User: What surface does this nanobody cover on its target, a bacterial DUF2188 domain-containing protein?

Target: MPWNKNDYPDAMKNLNKEVKEKAIEIANSLVEDGYEEGRAIPIAIDEAEKIGNTKNDEIYQLINQNDQWAIKKEGAERASKTFETKEEALKYGDELLAKKQIQLKVYKKDGALERTKKYSEK

Starting nanobody: EVQLVESGGGLVQAGGSLRLFCAASGFTSGILYDAWLRQAPGKRREWVALIFILGRKLYADSVKDRFTISRDNAKNTVSLQMNSLKPEDTAIYFCARYIFGEPPLWGQGTQVTVSS

Modelled complex:
């Protein structure tokens, strides 16, 4: 591990703590796998900043309606797609997370918010 | 517990193609990037290609323009299309998943042998 929170490349000095920690891990992993250090550092910073700077994307909801599970865009009148099981709906939701920068709010059958999923976080 | 399983390796003539697959058995949060690495007999393991969680791809100079890494999140797979294969590409190929704050996950490896 070439770098850590107390000994990191100068190029990372102005990153906030959360972004810096990810940049350090990415850079360490790249260098340990043999990627050239001078190229690794700027790539690690850029990727860590993208993760940390993810905008508020379109918000989708995974909800139970009429004994079906639905994924709908927040604010829409109609569901984008409906499913018989929560597992099917979650699979489709994960496809959306993989292809778009969205947030997916997952609700329990009783309507309480269970969790919010984001691209590659949580 | 999540496992990575490689497949698609084999014997191929120089100039040929192979497609490797890496299947993950479960959901993983906090992925930074997925990678293909290779190890030839008597050599250190070296990175080949990687794909960041947001889709940026990097390739080793020795495979650039011949190999293509791809990710299919719906199937929870990462693949490596290998074209214009050379004998120097002969190696055991491993997939790895790099996770923030956790040790990487590693597959068992799949053998690729390129004959002259």
């Amino acid at each position: 591990m070439p770098w850590n929170k107390n000994d990191y490349p100068d190029a990372m000095k102005n990153l906030n703590k959360e972004v810096k920690e990810k940049a350090i891990e990415i850079a360490n992993s790249l260098v340990e796998d043999g990627y050239e250090e001078g190229r690794a550092i700027p790539i690690a910073i850029d990727e860590a900043e993208k993760i940390g700077n993810t905008k508020n994307d379109e918000i989708y909801q995974l909800i139970n309606q009429n004994d079906q599970w639905a994924i709908k865009k927040e604010g829409a009148e109609r569901a984008s797609k409906t499913f018989e099981t929560k597992e099917e709906a979650l699979k489709y939701g994960d496809e959306l997370l993989a292809k778009k920068q969205i947030q997916l709010k997952v609700y329990k059958k009783d309507g309480a918010l269970e969790r919010t999923k984001k691209y590659s976080e949580k | 517990e999540v496992q990575l399983v490689e497949s698609g390796g084999g014997l191929v003539q120089a100039g040929g193609s192979l497609r490797l697959f890496c299947a993950a058995s479960g959901f993983t949060s906090g992925i930074l990037y997925d990678a293909w690495l290779r190890q030839a007999p008597g050599k250190r393991r070296e990175w080949v290609a990687l794909i960041f969680i947001l889709g940026r791809k990097l390739y080793a100079d020795s495979v650039k323009d011949r190999f293509t890494i791809s990710r299919d999140n719906a199937k929870n797979t990462v693949s490596l299309q290998m074209n214009s294969l050379k004998p120097e590409d002969t190696a055991i190929y491993f997939c790895a998943r790099y996770i923030f704050g956790e040790p990487p996950l590693w597959g068992q490896g799949t053998q690729v042998t390129v004959s002259s």

Reply: It covers a mostly helical face, where the target's Ile26, Leu30 and Ile43 form a hydrophobic patch bordered by acidic Glu25, Asp33, Asp46 and Glu47. Numbering is sequential along each chain. All structures and outcomes here are computed predictions, untested by experiment.

User: What do the binder changes Ser29Thr in CDR1 and Gly55Ala in CDR2 do together?

Reply: This design underperforms the start by a wide margin in silico. Neither original residue holds a steady target contact, and the variant cannot be placed reliably, so contacts offer no explanation.

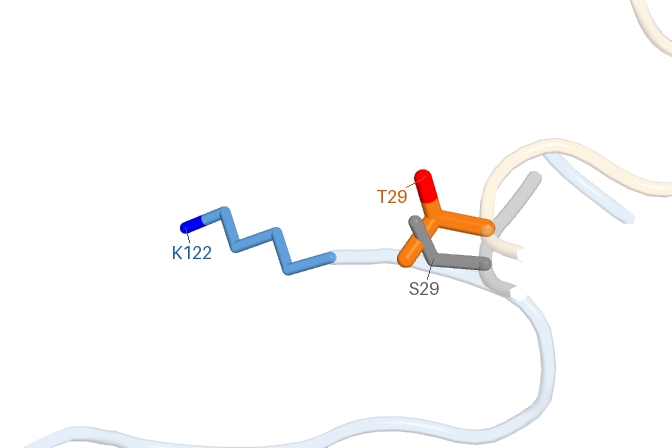
Ser29Thr overlaid on the earlier pose near target Lys122, with the old side chain gray, the new one orange and target residues blue. Dashes in these pictures mark polar contacts in a single prediction; the text follows the consensus of the predictions, so the two can differ.

User: And Ser29Thr alone?

Reply: The modelled interaction gets weaker, so the start remains the running best. Threonine makes no steady contact either, but the binder shifts, parting its Leu37 from target Asp33 and its Arg56 from target Ile43. The larger loss with both changes suggests that Gly55Ala adds harm, perhaps by restricting the loop's backbone.

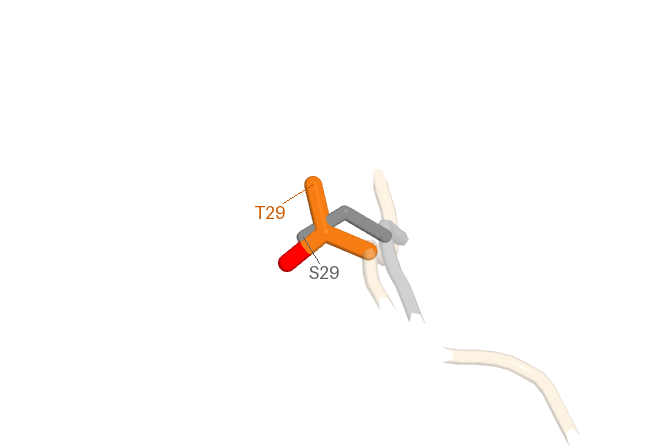
Ser29Thr with the old binder overlaid on the new pose and no target residue close enough to draw.

User: What about Arg56Trp in CDR2?

Reply: It underperforms in silico and is dropped. Tryptophan still rests against target Ile43 and Glu47, but loses arginine's salt bridges to Asp46 and Glu47. Elsewhere, binder Tyr33 gains a hydrogen bond to target Asp33, while binder Phe52 leaves target Ile26. This acidic edge probably prefers a more polar partner.

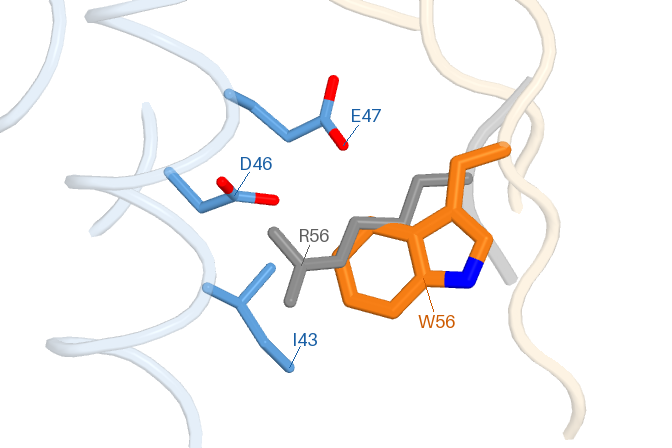
Arg56Trp beside target Ile43, Asp46 and Glu47.

User: How does Leu32Ile in CDR1 fare?

Reply: The modelled interface improves, making this the running best. Both side chains touch target Ile26, but the pose shifts, and binder Tyr33 gains hydrogen bonds to target Asp33 and the backbone of target Ser29 and Leu30. Those bonds may outweigh some packing lost by binder Leu37, Tyr98 and Phe100.

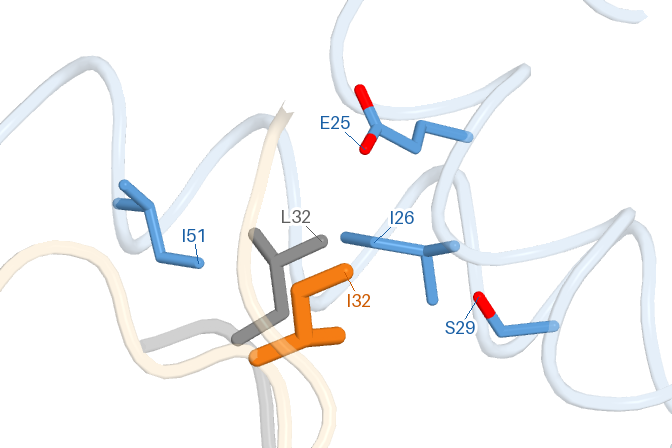
Leu32Ile among target Glu25, Ile26, Ser29 and Ile51.

User: On that design, what does Phe100Lys in CDR3 do?

Reply: The modelled interaction gets much weaker, so phenylalanine stays. Its ring lies against target Lys22, Glu25, Ile26 and Ile51. In a shifted pose, lysine keeps only the Glu25 packing and brings its positive charge near Lys22. Lost hydrophobic contact and repulsion probably both contribute.

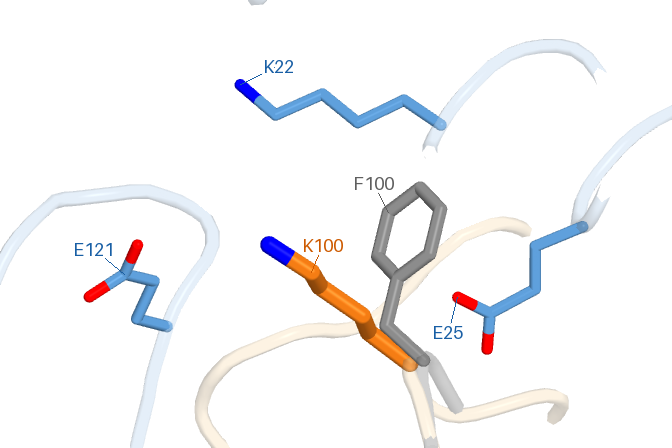
Phe100Lys near target Lys22, Glu25 and Glu121, with the old binder overlaid on the new pose.

User: And Tyr98Thr, also in CDR3?

Reply: The modelled interface deteriorates sharply, and the change is dropped. Tyrosine touches target Asp33 and hydrogen-bonds to it. Threonine may be too short to reach, although this design has no dependable pose to confirm that.

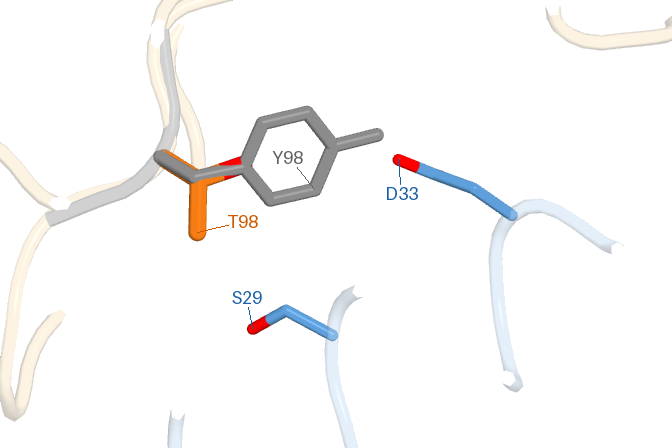
Tyr98Thr overlaid on the earlier pose beside target Ser29 and Asp33.

User: What happens with Asp34Thr in CDR1?

Reply: It outperforms the running best in silico and is carried forward with Leu32Ile. Neither aspartate nor threonine steadily touches the target, so direct contacts do not explain the gain. The pose shifts, and removing a negative charge might suit this acidic face or alter the loop's shape.

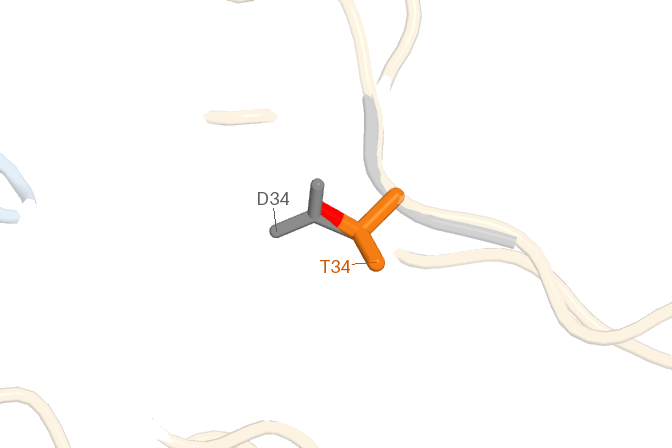
Asp34Thr with the old binder overlaid on the new pose and no target residue within drawing range.

User: How about Phe27Glu in CDR1 with Arg56Glu?

Reply: Together they weaken the modelled interaction, and neither is kept. The binder moves, and its position 27 loses contact with target Glu121. Binder Glu56 forms a salt bridge to target Lys50, but faces like charges at Asp46 and Glu47, arginine's former partners. Repulsion is plausible, though either change could be responsible.

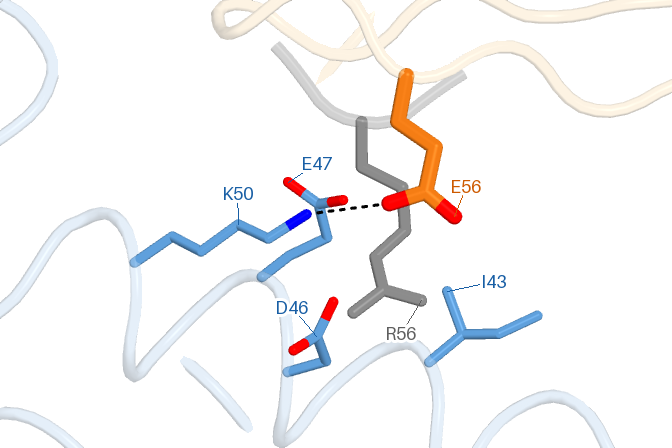
Arg56Glu beside target Ile43, Asp46, Glu47 and Lys50.

User: What of Ile32Leu with Tyr98His?

Reply: This design outperforms in silico and becomes the running best, retaining Asp34Thr. The restored leucine still meets target Ile26. Histidine touches and hydrogen-bonds to both target Ser29 and Asp33, where tyrosine engages only Asp33. As the pose shifts, binder Leu37 reaches target Asp33, binder Ile53 reaches target Ile51, and binder Phe100 trades target Ile26 and Ile51 for Glu21. Histidine's two ring nitrogens may suit this polar spot, but the gain belongs to the pair of changes.

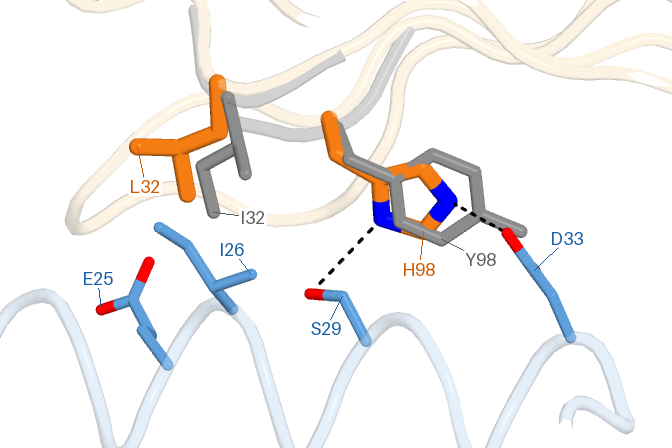
Tyr98His and Ile32Leu near target Glu25, Ile26, Ser29 and Asp33, with the old binder overlaid on the new pose.

User: What does Leu58Trp in CDR2 do?

Reply: The modelled interface deteriorates, so leucine stays. Tryptophan keeps the contacts with target Tyr35 and Ile43 and adds Arg39, but binder Phe52 loses target Ile26 and binder Arg56 loses target Ile43. The bulky ring may disturb its neighbours' fit.

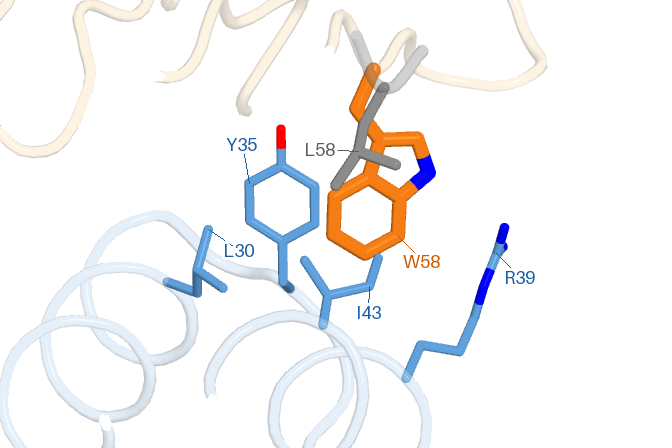
Leu58Trp among target Leu30, Tyr35, Arg39 and Ile43.

User: And Thr28Ile in CDR1?

Reply: It performs about equally in silico and is not adopted. The pose moves, but neither side chain has a lasting contact with the target.

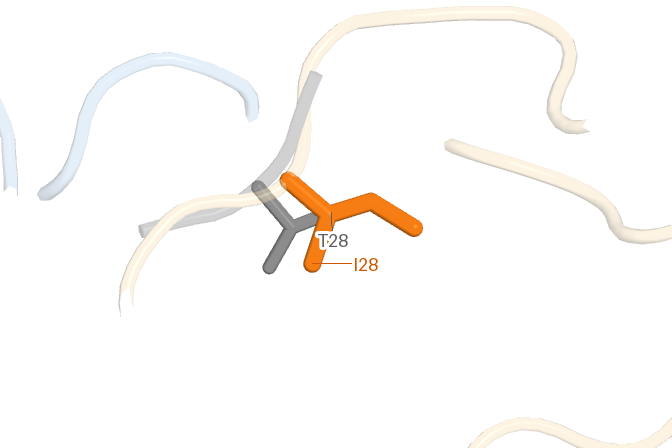
Thr28Ile with the old binder overlaid on the new pose and no target residue near enough to show.

User: How do Gly30Tyr in CDR1 and Phe52Tyr in CDR2 fare?

Reply: The pair underperforms heavily in silico and is discarded. Binder Gly30 has no steady contact, whereas Phe52 nestles among target Ile26, Leu30, Ile43 and Glu47. Burying a hydroxyl there could be costly, as could replacing a flexible glycine. No trustworthy pose emerges, and the two effects cannot be separated.

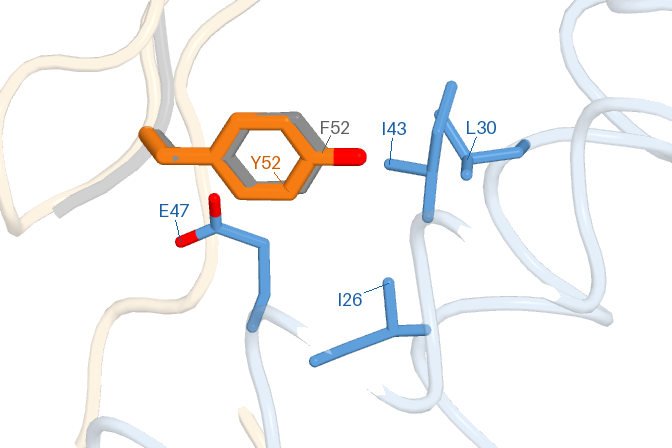
Phe52Tyr overlaid on the earlier pose among target Ile26, Leu30, Ile43 and Glu47.

User: What about Phe52Leu with Phe100Tyr?

Reply: The modelled interaction gets weaker, so both phenylalanines stay. Binder Leu52 reaches only target Glu47, and binder Tyr100 keeps target Lys22 and Glu25 but loses Glu21. Binder Arg56 also lets go of target Glu47, while binder Leu32 and Leu50 pick up target Glu25 and Leu30, respectively. Poorer filling of the hydrophobic patch may be the cause, but neither change is isolated.

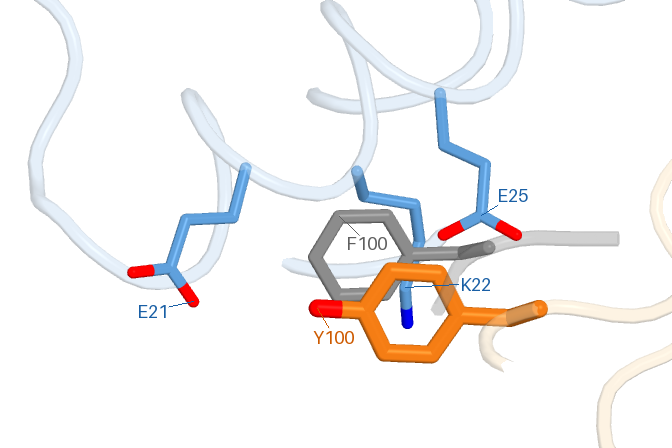
Phe100Tyr beside target Glu21, Lys22 and Glu25.

User: And Phe100Leu by itself?

Reply: The modelled interaction is about as strong, and the running best stands. Leucine loses target Glu21 but still lies against Lys22 and Glu25. A nonpolar side chain along their carbon stems seems sufficient, even without an aromatic ring.

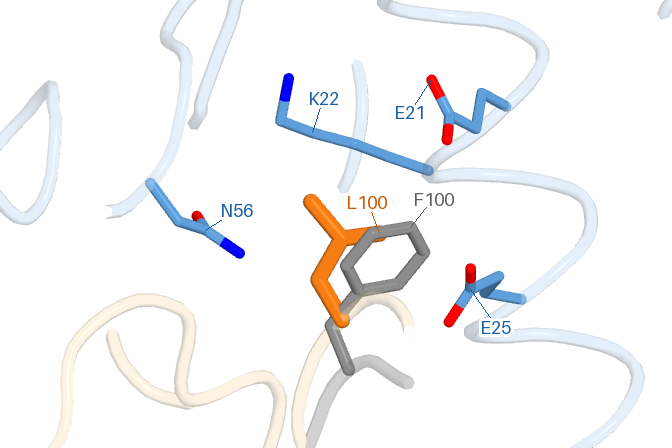
Phe100Leu near target Glu21, Lys22, Glu25 and Asn56.

User: What does Ser29Asp in the binder's CDR1 do?

Reply: It comes out roughly level in silico, so serine stays. Despite a shift in pose, aspartate, like serine, finds no steady partner on the target.

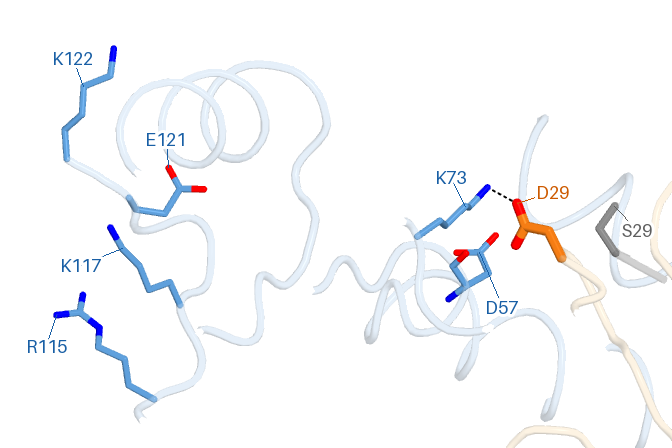
Ser29Asp with target Asp57, Lys73, Arg115, Lys117, Glu121 and Lys122.

User: How does Arg56His fare?

Reply: The modelled interface holds about even, and arginine is retained. Histidine replaces arginine's packing and salt bridges with a hydrogen bond to target Glu47, while binder Phe52 loses target Ile26. The salt bridges therefore appear dispensable if a polar partner still engages this acidic edge.

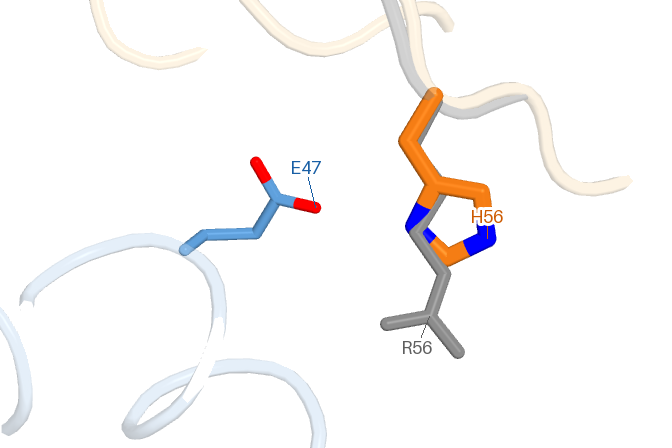
Arg56His beside target Glu47, with the old binder overlaid on the new pose.

User: Which design is best overall?

Reply: The design carrying Asp34Thr and Tyr98His, with position 32 back to leucine, far outperforms the start in silico and has a confidently predicted interface.

Its sequence: EVQLVESGGGLVQAGGSLRLFCAASGFTSGILYTAWLRQAPGKRREWVALIFILGRKLYADSVKDRFTISRDNAKNTVSLQMNSLKPEDTAIYFCARHIFGEPPLWGQGTQVTVSS

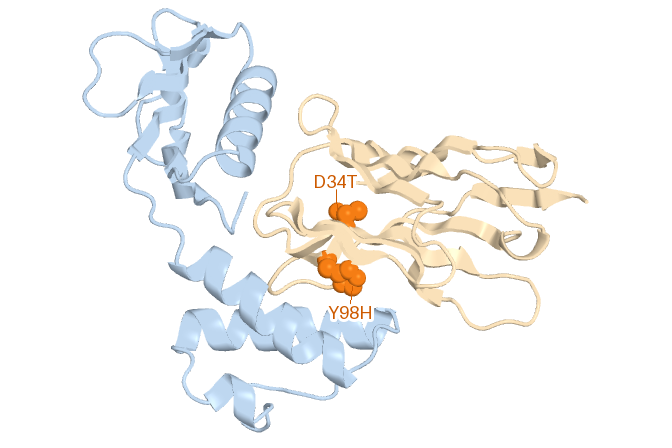
The whole final complex, with the target pale blue, the binder pale orange and the side chains that differ from the start as orange spheres.

User: What does this target want from a binder?

Reply: The predictions favor a hydrophobic centre with polar partners around it. Binder Phe52 covers target Ile26, Leu30 and Ile43, flanked by medium-sized aliphatic side chains at binder positions 32 and 58. Binder Tyr33 and His98 supply hydrogen bonds around target Ser29 and Asp33. Binder position 56 suits arginine or histidine facing target Glu47, and position 100 suits phenylalanine or leucine against target Lys22 and Glu25. At binder position 34, threonine is favored over aspartate despite making no steady contact.

In the binder, the predictions argue against lysine at 100, threonine at 98 or 29, and tryptophan at 56 or 58. Glutamate at 56 and replacements for Phe27, Phe52, Gly30 or Gly55 also look risky, though that evidence comes only from paired changes.